# Designing a minibinder against a DUF3232 protein from Gemmiger

The target is a DUF3232 domain-containing protein from Gemmiger, and the sequence used may be just one domain of it. Its binding site is a mostly helical surface, with small and hydrophobic side chains bordered by charged and polar ones.

Target sequence: MTNIEKIKQLAGAVDTDLQEEVESVIINAGKYVAAVTTMECAALNLQNRKGEDYRSEVSRTDTARSRVHNAFIDSVNFANKLADSFGTEKIYTGGPERRDYGDFAFAIVKEIYDNRQ

Starting minibinder, 93 residues: NFLNAEGGTEATLRRYLKIVEKILERLEGDPKRKKLASFAEEVIEFLKVVLRNEPKQSDEDLEAIIESLGAVVVLLQMLAEEAGDDDDDDDDD

Structure prediction before any mutation:
């Protein structure tokens, strides 16, 4: 099963009030990809300019990225606990590092993009 | 295909922004779609930051930025279409 299929299977298996929590994994993956991209764009601009304003922009975007990173990790881990409780396949079995979760977020978004037909 | 934009990077980013703004308009006021509306709002803010910072990146970095943000916009479109199945509330009068 694909990553999206595992997430949707779990969303269909949990109680109705938990469906939104499971589906938030996909939303948080999208937020993370956008936040990383935005922070990297700001960081590239800093290389070409000097001053405290540009450093503040990189810091602010990095803070936003970190917040969404944490939210994504938390939603994935909670979804895995729900998978155990409701008897479906875990949605994530990759590495434990923050970067591994970040790679998972990009994989989710790429999977949706590739299957947009 | 909104990923195949004419007029360069800025025009593409502005097209993404208009698409997401339209999605947000359709989602606003519906409590069942609050998380999706919040997602759209955050993407709008990210796109505005990128537009402020866009002009000085290398061609290769700009291409990657456009591709990643385009994928996020496609994700939003698909989620909004799934949620929007109710927008007719097909009464069959």
């Amino acid at each position: 099963m694909t990553n999206i299929e595992k997430i949707k299977q779990l969303a269909g298996a949990v109680d109705t009030d938990l469906q939104e929590e499971v589906e938030s994994v996909i939303i948080n993956a999208g937020k993370y990809v956008a936040a990383v991209t935005t922070m990297e764009c700001a960081a590239l601009n800093l290389q070409n300019r000097k001053g405290e304003d540009y450093r503040s922009e990189v810091s602010r975007t990095d803070t936003a990225r970190s917040r969404v990173h944490n939210a994504f990790i938390d939603s994935v881990n909670f979804a895995n606990k729900l998978a155990d409780s409701f008897g479906t396949e875990k949605i994530y079995t990759g590495g434990p590092e923050r970067r591994d979760y970040g790679d998972f977020a990009f994989a989710i978004v790429k999977e949706i993009y590739d299957n947009r037909q | 295909n909104f990923l195949n934009a004419e007029g360069g990077t800025e025009a593409t980013l502005r097209r993404y922004l208009k698409i997401v703004e339209k999605i947000l308009e359709r989602l606003e006021g519906d409590p069942k779609r609050k998380k999706l509306a919040s997602f759209a709002e955050e993407v709008i803010e990210f796109l505005k930051v990128v537009l402020r910072n866009e002009p000085k990146q290398s061609d290769e970095d700009l291409e990657a930025i456009i591709e990643s943000l385009g994928a996020v916009v496609v994700l939003l479109q698909m989620l909004a279409e799934e949620a929007g199945d109710d927008d007719d509330d097909d009464d069959d009068d």

Every structure and outcome described here is a computational prediction, and none has been measured. Each variant is made from, and compared with, the best design so far, called the parent. Substitutions are always in the binder, which meets the target mainly through its second and third helices and the loop between them.

## The end of the third helix

What happens when Leu79 changes to Val? The predicted effect is strongly negative, and the parent stays. Leucine only grazes target Ile26 and Ile27, and valine keeps just the touch on Ile26. So small a change in contacts hardly explains the result, although valine's β-branched side chain is generally less suited to a helix.

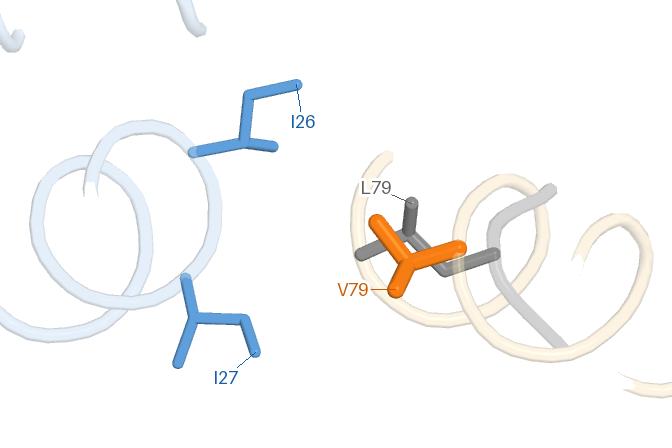
Leu79 to Val near target Ile26 and Ile27, with the old side chain gray, the new one orange and target residues blue. Only one of the repeated predictions is pictured each time, with dashes for its possible hydrogen bonds; the discussion ignores those that don't recur across predictions.

How does Leu79 to Ile fare, together with Leu3 to Phe and Val74 to Leu? This variant is computed to be highly unfavorable. Ile79 packs against target Ile26, but Leu74 only brushes target Tyr113 and Arg116, against which valine was seated. Position 3 makes no steady contact either way. Looser packing at 74 or β-branching at 79 could be responsible.

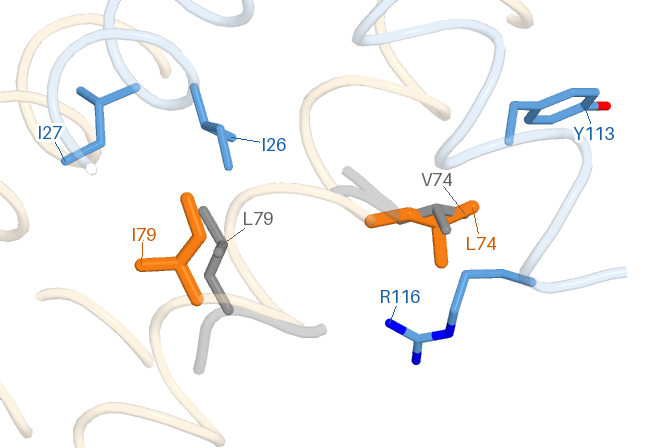
Val74 to Leu and Leu79 to Ile, with target Ile26, Ile27, Tyr113 and Arg116.

## The middle of the interface

What if Phe39 to Gly, Phe46 to Thr and Leu69 to Met come together? The predicted effect is large and negative. Phe39 covered target Ile27, Gly30 and Lys31, which glycine cannot do. Thr46 keeps target Ala34 but loses Ala35 and Thr38, while Met69 retains leucine's partners. Losing the ring at 39 is a plausible cause, though it is not tested alone.

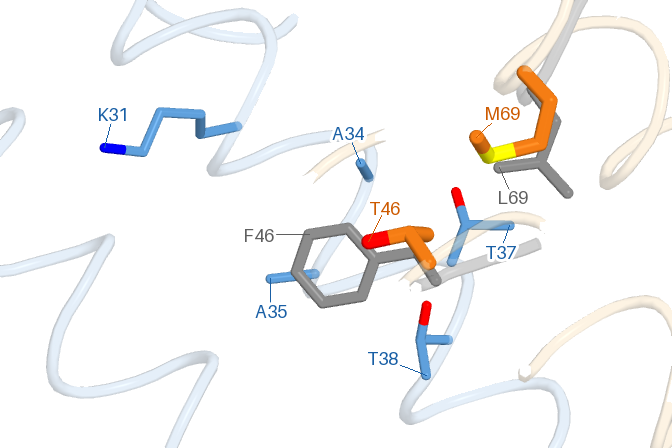
Phe46 to Thr and Leu69 to Met, with target Lys31, Ala34, Ala35, Thr37 and Thr38.

What about Glu42 to Leu, Phe46 to Ala and Val72 to Ala? The set is computed to be about neutral, so the parent stays. Leu42 still lies against target Lys31 but gives up the salt bridges to it and Arg67. Ala46 keeps target Thr38 and makes a backbone hydrogen bond to it, while Ala72 loses target Val33 and Ala34. New polar contacts elsewhere, including binder Ser38 to target Lys31, may offset these losses.

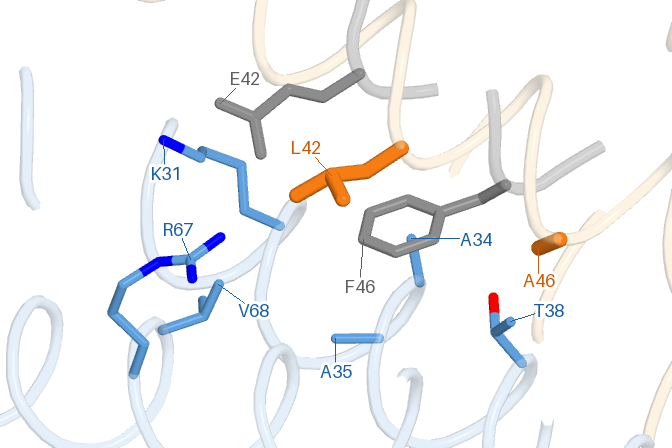
Phe46 to Ala and Glu42 to Leu, with target Lys31, Ala34, Ala35, Thr38, Arg67 and Val68.

Does Ser68 to Thr make a difference? The predicted effect is negligible. Both side chains rest on target Thr37, and the extra methyl group finds no new partner.

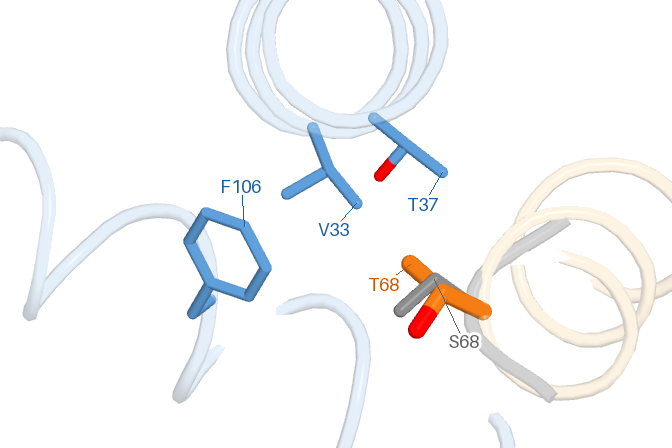
Ser68 to Thr, with target Val33, Thr37 and Phe106.

How does the binder respond to Glu42 to Pro, Asn53 to Asp and Leu69 to Phe? The combination is computed to be very unfavorable. Pro42 loses both salt bridges and puts a helix breaker in the second helix. Asn53 hydrogen-bonded to target Asn45 and Glu57, whereas aspartate loses those bonds and brings a negative charge close to Glu57. Phe69 keeps target Thr37 but loses Ala34. Any of these could contribute.

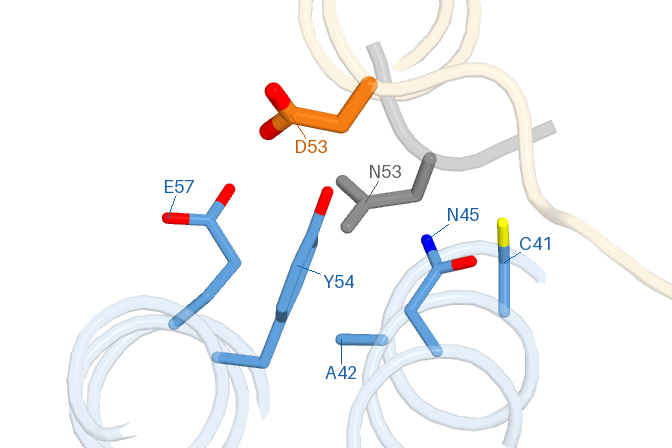
Asn53 to Asp, with target Cys41, Ala42, Asn45, Tyr54 and Glu57.

## The second helix and the connecting loop

What comes of Phe46 to Trp, Val49 to Thr and Lys56 to Arg? The predicted effect is roughly neutral. Tryptophan adds target Lys31 to phenylalanine's contacts, and Thr49 sits on target Thr38 as valine did. Arg56 no longer lies against the like-charged target Arg49, but binder Arg52 now approaches target Arg60. The larger ring brings no net gain in this company.

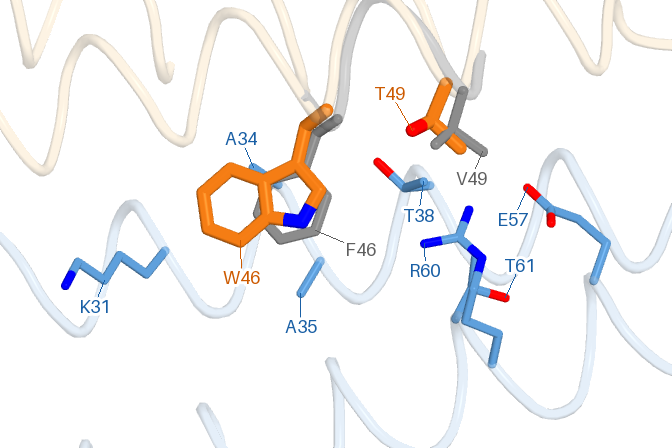
Phe46 to Trp and Val49 to Thr, with target Lys31, Ala34, Ala35, Thr38, Glu57, Arg60 and Thr61.

Does Gln57 to Asn, in the loop, matter? It is computed to make little difference and is not kept. The shorter amide still packs against target Leu44 but loses the hydrogen bond to the backbone of target Cys41, which therefore seems dispensable.

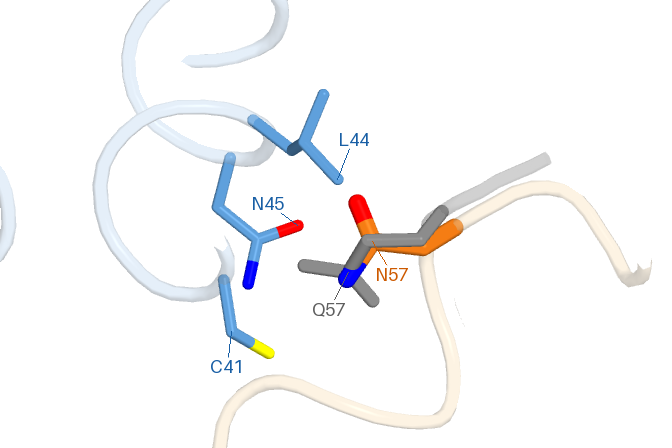
Gln57 to Asn, with target Cys41, Leu44 and Asn45.

And Phe46 to Asn on its own? The predicted effect is positive, and this variant becomes the parent. Asparagine keeps target Ala34 and Thr38 while letting go of Ala35. Elsewhere, binder Ser38 gains a hydrogen bond to target Lys31, and binder Lys56 settles against target Asn45. The ring is evidently unnecessary, and a compact amide may suit the partly polar surface around Thr38. Smallness alone is not shown to help, since alanine and threonine appeared only alongside other substitutions.

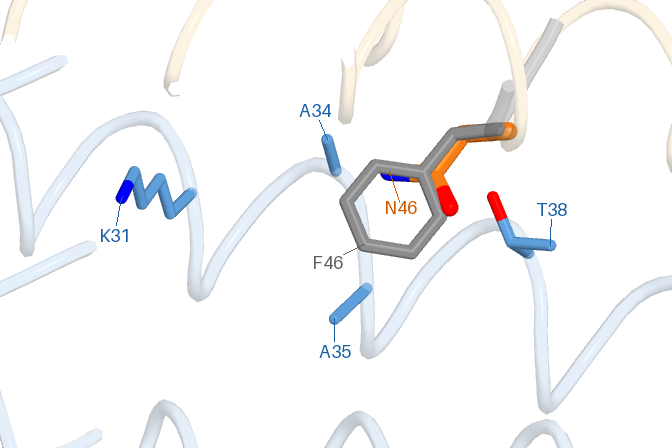
Phe46 to Asn, with target Lys31, Ala34, Ala35 and Thr38.

## Along the two contact helices

What does Val72 to Trp do to this parent? It is computed to be strongly unfavorable. Valine fits against target Val33 and Ala34, but with tryptophan the binder has no reliably predicted placement. The likely reason is too little room for a bulky ring, consistent with alanine being tolerated earlier.

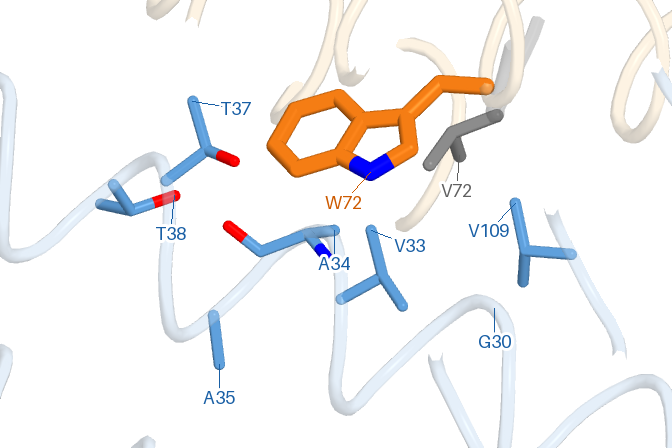
Val72 to Trp, with target Gly30, Val33, Ala34, Ala35, Thr37, Thr38 and Val109.

What follows from Leu36 to Tyr, Glu42 to Tyr and Ile65 to Ser? The predicted effect is negative. Tyr36 gains a hydrogen bond to target Glu23 and packs against Ile27, where leucine barely reached. Tyr42 trades the salt bridge with target Lys31 for packing that extends to Val68. Ser65 only skims target Thr37 and Cys41, which isoleucine covered. That lost hydrophobic contact may outweigh the additions, though the substitutions cannot be separated.

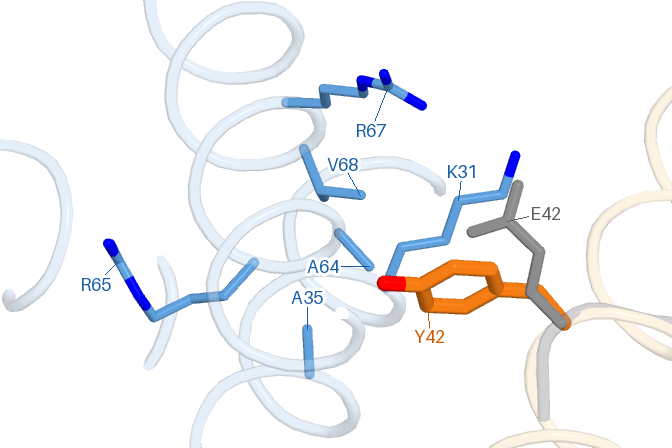
Glu42 to Tyr, with target Lys31, Ala35, Ala64, Arg65, Arg67 and Val68.

How does Lys35 to Pro turn out? It is computed to be essentially neutral, and the parent stands. Lysine's packing on target Glu20 gives way to a faint touch on Ile27. That contact appears to count for little, and proline may be tolerated because it sits near the start of the helix.

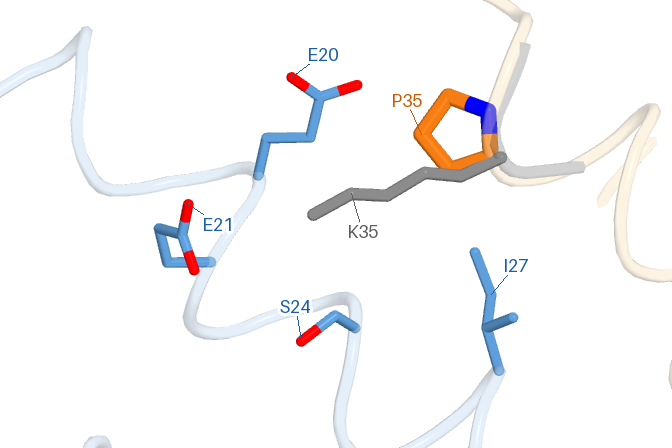
Lys35 to Pro, with target Glu20, Glu21, Ser24 and Ile27.

What of its neighbor, Leu36 to Met? Here the predicted effect is negative. Leucine's light touch on target Ile27 disappears, and far away the binder's loop loses hydrogen bonds to target Tyr54 and Cys41. The local contacts do not explain this well.

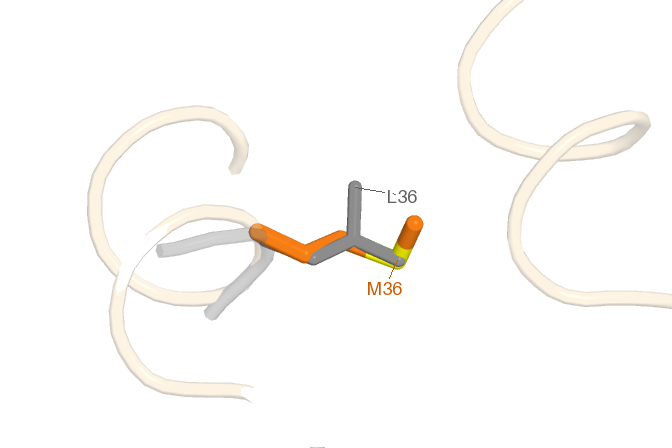
Leu36 to Met, with the old binder laid onto the new pose and no target residue close enough to be drawn.

## The loop and the third helix

Does Lys56 to Leu change anything? The computed effect is close to none. Leucine keeps the packing on target Asn45 and Tyr54, drops the hydrogen bonds to target Asn48 and Tyr54, and removes a positive charge beside target Arg49. Lost bonds and relieved repulsion may cancel.

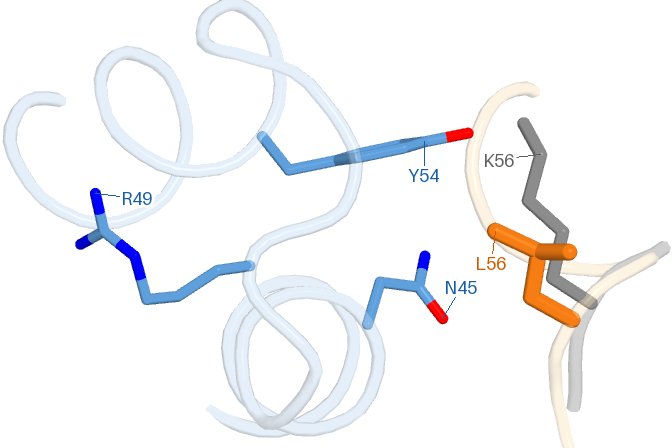
Lys56 to Leu, with target Asn45, Arg49 and Tyr54.

What is the result of Leu69 to Tyr? It is computed to be markedly unfavorable. Leucine packs against target Ala34 and Thr37, whereas tyrosine lies on Gly30 and Ala34 and the binder shifts. Binder Glu42 and Arg52 lose their salt bridges to target Lys31 and Glu57, respectively, and binder Asn53 loses its hydrogen bond to target Asn45. The ring probably fits this close-packed spot poorly, disturbing distant contacts.

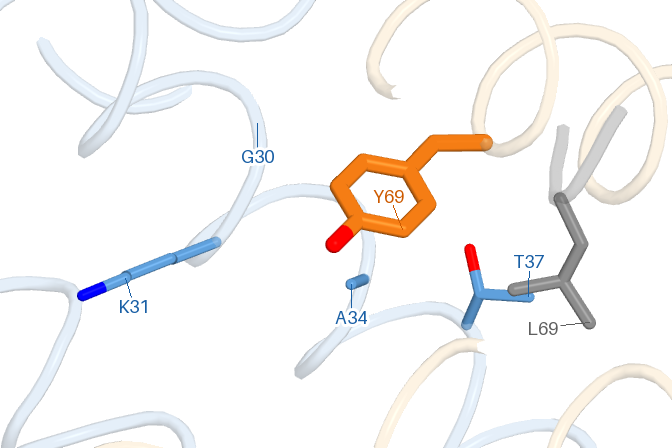
Leu69 to Tyr, with target Gly30, Lys31, Ala34 and Thr37.

How do Lys56 to Gly, Gln57 to Asn and Ala71 to Met fare together? They are computed to be favorable, and all three are kept. Glycine gives up lysine's contacts but removes the charge beside target Arg49 and may let the loop bend more freely. Asn57 trades target Cys41 for a hydrogen bond to Asn45, still resting on Leu44. Met71 keeps alanine's contact with target Tyr113 and also reaches Lys110. Asn57 alone was neutral in an earlier parent, and no single substitution can take the credit.

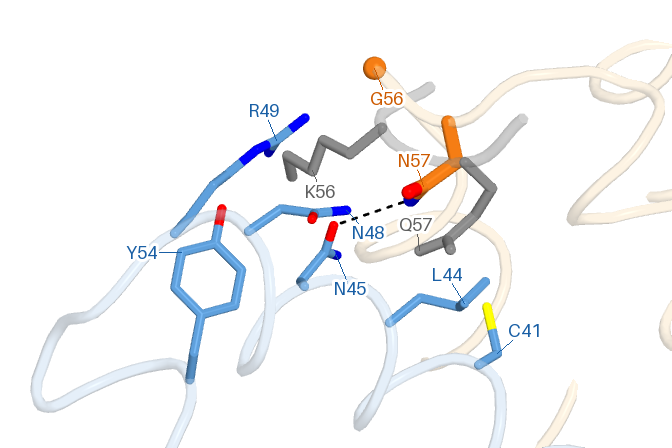
Gln57 to Asn and Lys56 to Gly, with target Cys41, Leu44, Asn45, Asn48, Arg49 and Tyr54.

## What this target wants from a binder

The best design carries Phe46 to Asn, Lys56 to Gly, Gln57 to Asn and Ala71 to Met. It is predicted to improve on the start, and its interface is modelled with confidence.

Final sequence: NFLNAEGGTEATLRRYLKIVEKILERLEGDPKRKKLASFAEEVIENLKVVLRNEPGNSDEDLEAIIESLGMVVVLLQMLAEEAGDDDDDDDDD

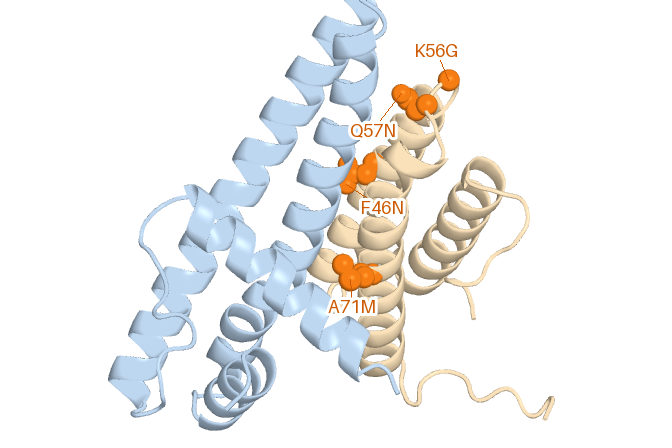
The final complex, with the target pale blue, the binder pale orange and side chains that differ from the start as orange spheres.

The predictions favor a center of moderately sized aliphatic side chains, with binder Ile65, Leu69 and Val72 covering the target's helix from Val33 to Cys41, and a compact Asn46 beside them. Binder Phe39 lies over target Ile27 and Gly30, while Met71, Val74, Leu75 and Met78 reach the region from target Lys110 to Arg116, though none of these is tested alone.

At the edges, the favored design matches the target's polar groups. Binder Ser38 and Glu42 meet target Lys31, binder Arg52 and Asn53 meet target Glu57, and the amides at 53 and 57 bond to target Asn45. Binder positions 35, 56 and 68 appear tolerant.

The predictions argue against large aromatic rings at binder positions 69 and 72, and for keeping leucine at 36 and 79 despite its sparse contacts there. Less certainly, since the evidence comes from combined substitutions, they discourage stripping the hydrophobic side chains from 39 or 65, putting proline at 42, or placing an acid at 53 beside the target's Glu57.